# Substitutions in a minibinder against (R)-specific enoyl-CoA hydratase

The starting design was a 68-residue minibinder modelled on (R)-specific enoyl-CoA hydratase.

Target: MLRRVGENEYVEEHGGDYEDFEPGMTIKHWPGRTLSEADNTWLTLLTMNQHPLHFDQAYGAQVEYGRVLVNSSITLALVSGMTVQALSARAVANLGWEKVRLKDPLFVGDTLYATSKILAKRPSKSQPNKGIVTVETLGIKSTGETVITFERSFMVLRRDYIAAQSSSSQD

Starting design: GFVIEYNGKEYYVDEEVVDEDGRPAVQLTIDVDEDDKLTSDDRFMIMLLVLMKFPDLGKAIIVDFEKR

The predicted pose of the binder on its target:
């Protein structure tokens, strides 16, 4: 989204304020991501968590699917990241990920997309200029299979909050 | 079950085969102490480490936390 800030000058705008989210909204995140062998290799090297199912082609040939699998941590991290620009790029806090379910395997060459549904929102009781948004996100292959689902909550500013109560607190 | 390490502390992960709508799934439950001062980002990183270490043979997986 582009917001004008001057004559022929615009800023790129990402994420949202509390008022931009309504329960029942569905967001189709774009772009998707095609998985590569490098994803598993780099993750293994960066983290030193080396299960051969994700990088040893000879080992992968002997398992049920006959191929290495994309590491499930990539699935969670990647799908979560695909939502940031539309949902939480301006969030003031992450409040958690819940009900994480990995439903189907992911392979090199698969293309992932993410969709999100706004489940609920509420003002923060302790910080009335902020609100809490709860979403359900699905990671879906281009071929239609859902590979991951989770719920996530994050805190955002309330754009239209009027600070009239704060002026009365100076007593 | 198994153990993962995060920021110098060990977390036990319980594994249980459960039925999810007529389909077998592996429930991974991460035990945390009541006194743990884990942020939401800490919990996310712990979930990533658990999924990375678990030998995911293409089965359905459920990941969650449990206080002890």

The binder's helix laid F44, M47, L48, L51 and M52 across a surface including target S73, L76 and W97. Binder I61 and V63 paired with the backbone of target L102 and V100, while binder E20 formed a salt bridge with target R101. All structures and outcomes here were computed, and none was checked by experiment.

## The helix face and adjoining strand

Trial 1 made D41->S and F44->L in the starting design, and predicted affinity decreased sharply. Binder D41 had hydrogen-bonded to target N94, and F44 had rested against target L76, S80 and W97. The variant could not be placed reliably, perhaps because the smaller side chains fell short of these partners.

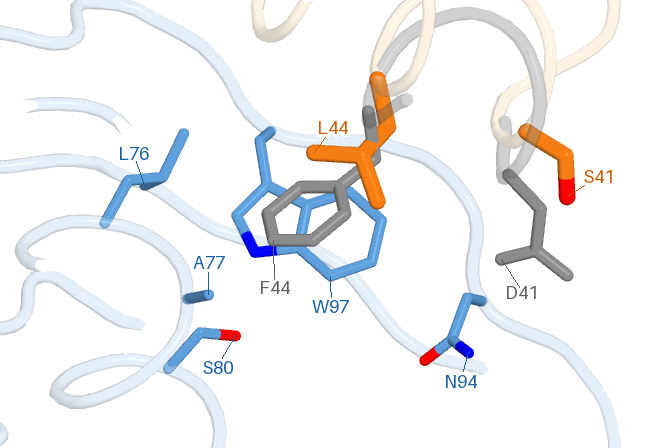
F44->L and D41->S near target L76, N94 and W97, with old side chains gray, new ones orange and target residues blue. Only one of the repeated predictions is pictured each time, with dashes for its possible hydrogen bonds; the text follows the consensus of the predictions, so the two can differ.

Trial 2, D41->N with I61->Q, was computed to be highly unfavorable. It removed the charge beside target N94 and put a polar group where isoleucine had covered target L102. Either could have mattered, and no dependable binding mode emerged.

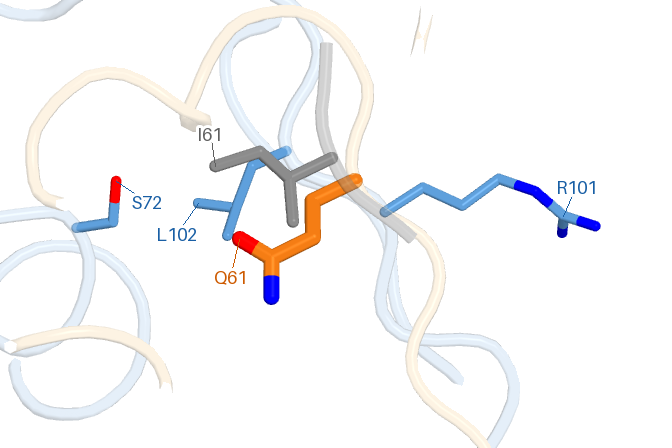
I61->Q near target R101 and L102, with the variant laid onto the earlier pose.

In trial 3, L51->F and K53->E were predicted to weaken binding greatly. Binder L51 had nestled among target S72, S73, L76 and L102, whereas K53 only grazed target N49. The ring may have been too bulky, though the variant's placement was too uncertain to tell.

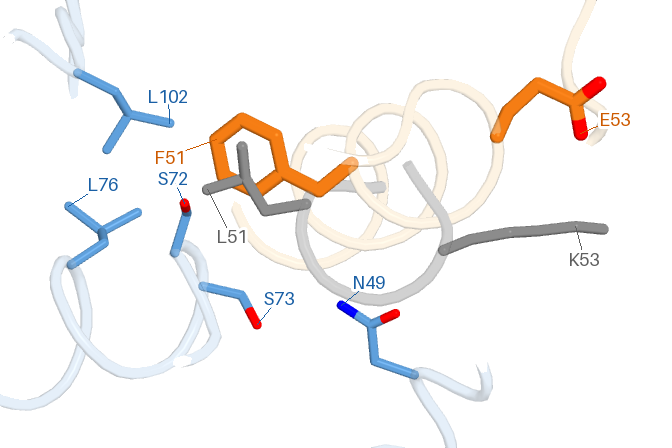
L51->F and K53->E near target N49, S73, L76 and L102.

## The helix ends and following loop

Trial 4 combined S40->G and L57->D, and predicted affinity increased substantially. Binder S40 had touched target N94 and L95 and hydrogen-bonded to the backbone of N94 through G96; glycine kept just a backbone bond to N94. Position 57 skimmed target L53, E64, Y65 and L69 both before and after, and binder M52 lost contact with target N49. These contacts did not explain the gain. With both substitutions, this variant became the current lead.

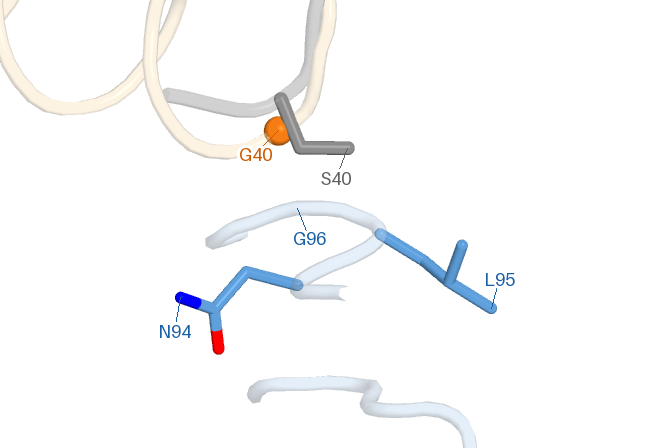
S40->G beside target N94, L95 and G96.

Trial 5 introduced G40->T and F44->V, which were computed to be strongly unfavorable. No trustworthy complex resulted. Threonine may have crowded the backbone near target N94, and valine offered target L76 and W97 much less surface than phenylalanine had.

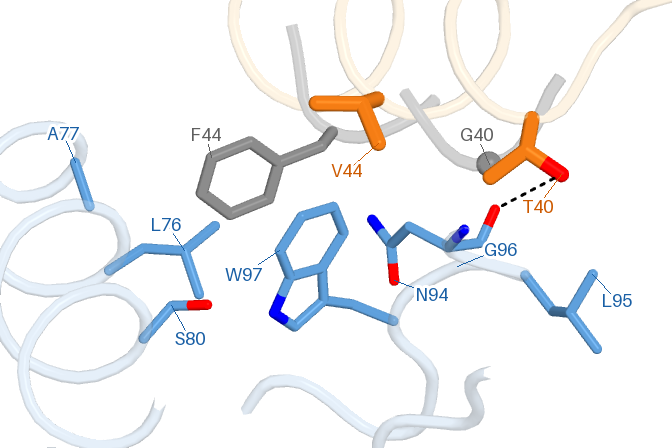
G40->T and F44->V near target L76, N94 and W97.

With F44->L and P55->D in trial 6, predicted affinity decreased steeply. The binder again lost its aromatic ring, and a charge replaced the proline that had leaned on target H51. The new contacts could not be modelled with confidence.

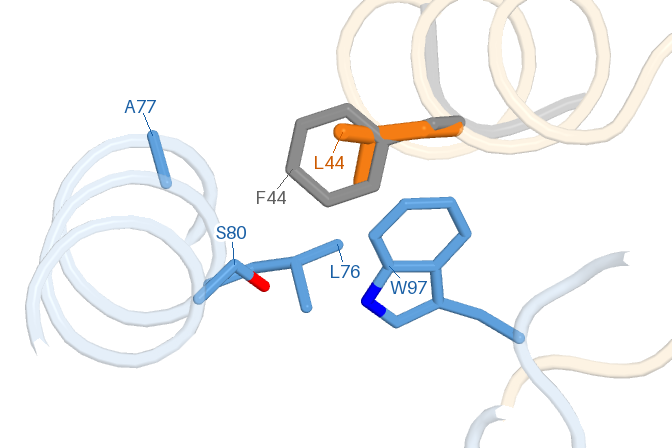
F44->L near target L76, A77, S80 and W97.

Trial 7, L49->N with M52->Q, was predicted to weaken binding. Binder position 49 had no consistent partner in either form. Q52 gained hydrogen bonds to target T47, S73 and N49, but gave up methionine's packing on target L43 and its backbone bond to H51. The new bonds may not have repaid the cost of burying a polar group.

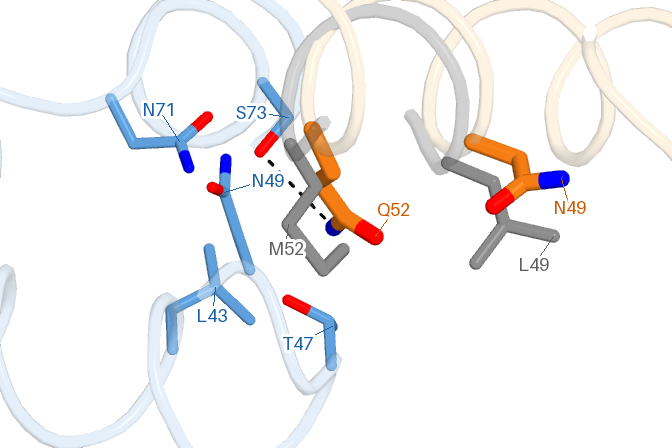
M52->Q and L49->N near target L43, T47 and S73.

## The strand edge and its surroundings

Predicted affinity decreased in trial 8, which made K53->V and V63->I. Binder position 53 lost a glancing contact with target H51. I63 kept the backbone bond to target V100 and added packing there. Elsewhere, binder M52 gained a backbone bond to target N71, but binder D64 approached target E98, a possible source of repulsion.

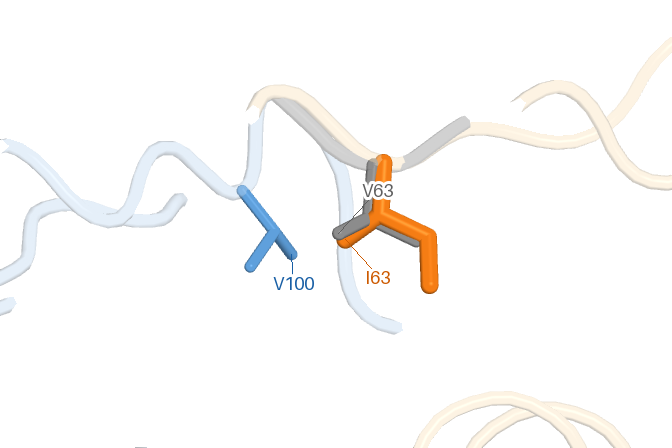
V63->I beside target V100.

Trial 9 paired F44->V with P55->Y and was computed to be very unfavorable, leaving the binder's position unresolved. It shrank the side chain facing target W97 and enlarged the one by target H51. Every variant lacking F44 had fared badly, suggesting a need for the ring, although each carried a second substitution.

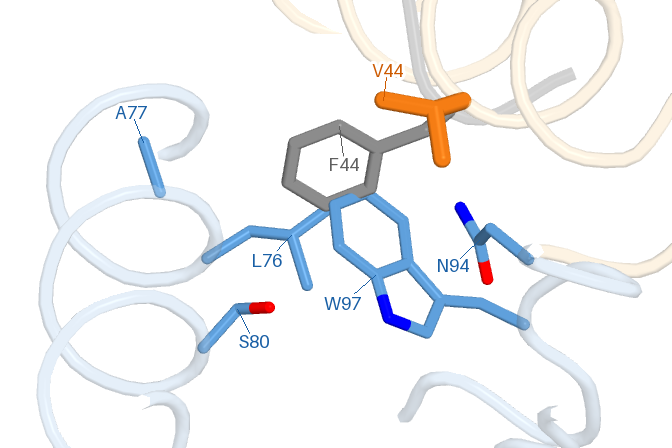
F44->V near target L76, S80 and W97.

In trial 10, G58->M and A60->F left predicted affinity essentially unchanged. Both binder positions had only brushed the target. M58 now lay against target Y65 and L69, and F60 against target R101, L102 and K103. The added contact brought no net benefit, and neither substitution was kept.

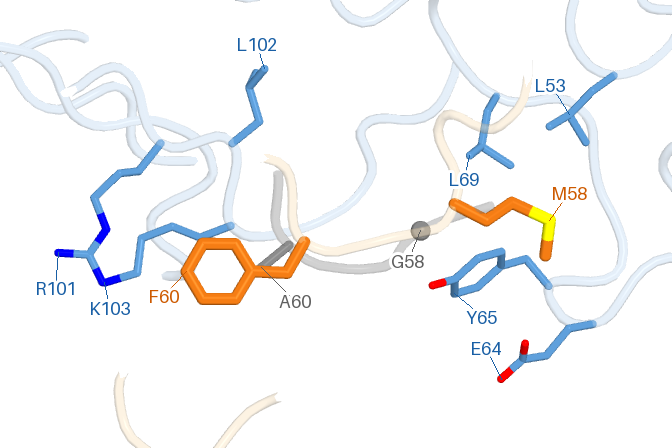
G58->M and A60->F near target Y65, L69, R101, L102 and K103.

Trial 11, E20->A with L51->V, was predicted to weaken binding severely and yielded no credible pose. Alanine could not maintain the salt bridge to target R101, and valine may have underfilled the space between target L76 and L102.

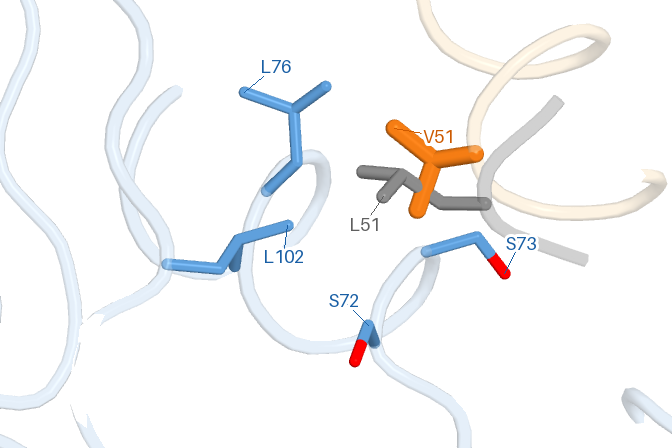
L51->V among target S72, S73, L76 and L102.

## The loop and the helix around target S72 and W97

For D56->N and G58->L in trial 12, predicted affinity decreased markedly. Binder D56 had hydrogen-bonded to target S72, whereas asparagine merely grazed target L53. L58 packed against target Y65. Binder D21 gained a salt bridge to target K103, and target A77 exchanged binder L48 for F44, suggesting a small shift of the helix.

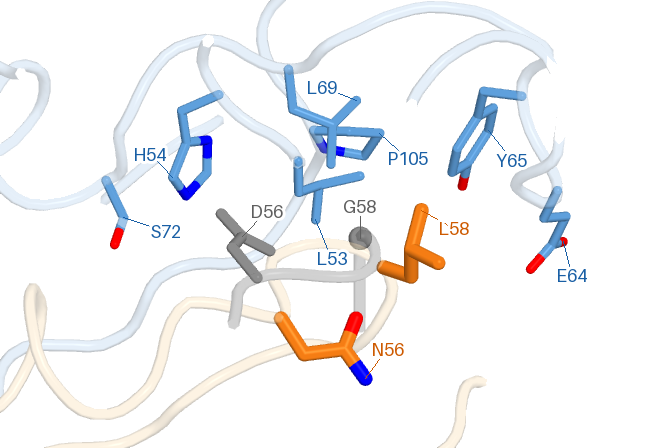
G58->L and D56->N near target L53, Y65 and S72.

Trial 13 made L51->M and I61->T, a pair computed to be deeply unfavorable. Both positions kept their partners, including target L102, so direct contacts explained little. However, binder L48 and M52 lost target A77 and L43, respectively, and binder D64 settled against target K99, near the like-charged E98. The helix may have seated less well.

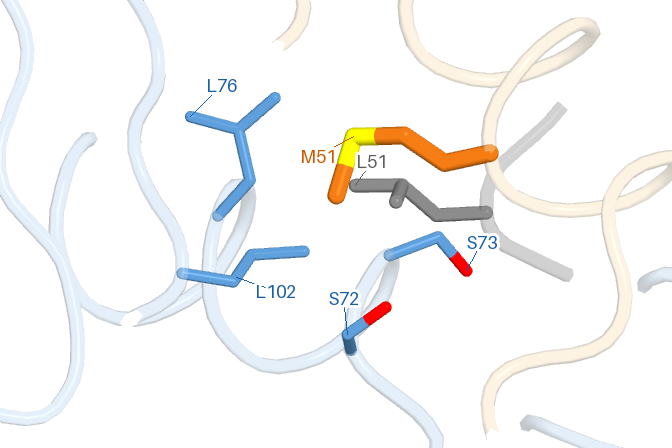
L51->M among target S72, S73, L76 and L102.

In trial 14, R43->Q and P55->G were predicted to strengthen binding. Binder R43 had lacked a stable partner, but glutamine hydrogen-bonded to the backbone of target W97. G55 retained only slight contact with target H51. Binder G40 also bonded to W97, and binder D56 and V63 gained packing on target H54 and V100, respectively, although F44 left target S80. A closer fit was plausible, but neither substitution could be credited alone. Both entered the current lead.

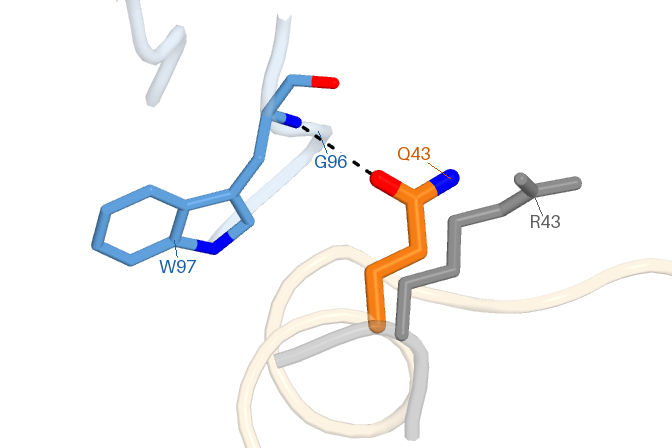
R43->Q beside target G96 and W97.

Trial 15, T39->D with G58->L, made no appreciable difference to predicted affinity. Binder position 39 remained at the fringe of target N94 and L95. L58 traded a backbone bond to target Y65 for packing on target L53, V63 and Y65. Binder G55 and D57 bonded to target H54, while binder D56 lost H54 and S72, and L51 also lost S72. Leucine's tolerance here cast suspicion on D56->N in trial 12, though not simply through its lost S72 bond. The current lead stood.

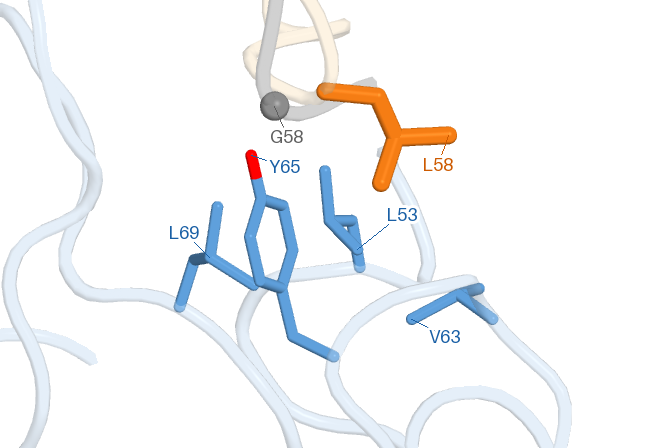
G58->L near target L53, V63, Y65 and L69.

Trial 16 introduced Q43->K and A60->I, and predicted affinity decreased drastically. Binder I60 touched target K103 as alanine had, but K43 found no lasting partner. The bonds from binder positions 43 and 40 to target W97 vanished, as did packing by binder M47 on target L76 and binder V63 on target V100. F44 regained target S80. Loosening around W97 was a plausible cause.

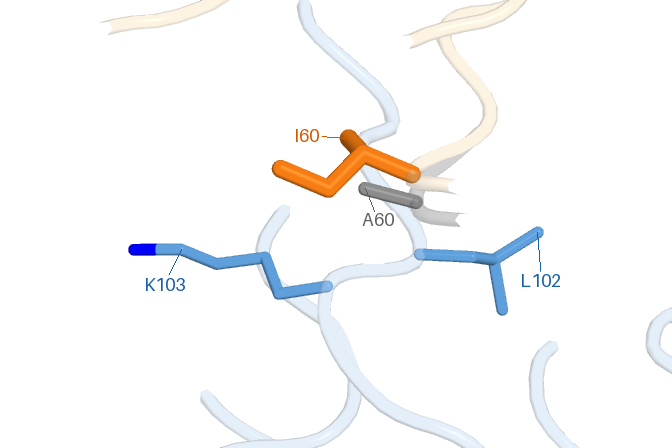
A60->I beside target L102 and K103.

## The interface as a whole

The best design came from trial 14 and carried S40->G, R43->Q, P55->G and L57->D. Its interface was modelled confidently, and it was predicted to bind far more strongly than the starting design.

Final design: GFVIEYNGKEYYVDEEVVDEDGRPAVQLTIDVDEDDKLTGDDQFMIMLLVLMKFGDDGKAIIVDFEKR

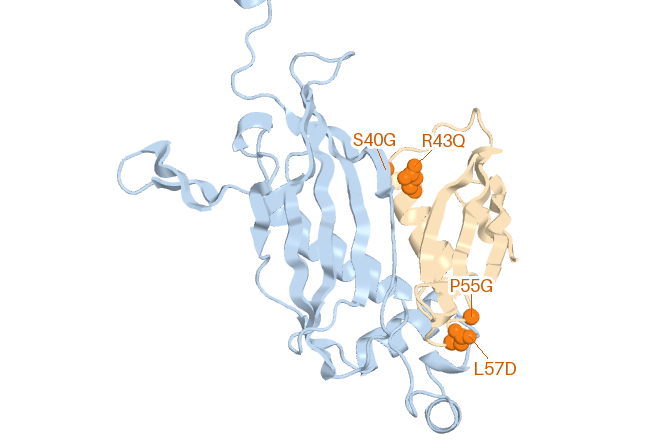
The final complex, with the target pale blue, the binder pale orange and side chains that differ from the start as orange spheres.

Because substitutions came in pairs, preferences at single positions remained inferences. The predictions favored a hydrophobic helix face, with aromatic F44 against target L76 and W97, leucine at 51 between target L76 and L102, and methionine at 52 by target L43, supported by binder M47 and L48. They also favored glycine at 40 and glutamine at 43 along the target backbone from N94 to W97, and a strand with I61 and V63 paired to target L102 and V100.

The best design kept acidic side chains at binder 20, 41 and 56, facing target R101, N94 and S72, and had G55 and D57 in its loop. Extra bulk at binder 58 and 60 brought no predicted gain. The predictions argued against shrinking F44, reshaping L51, making positions 52 or 61 polar, removing those acidic groups, or bringing binder D64 close to target E98.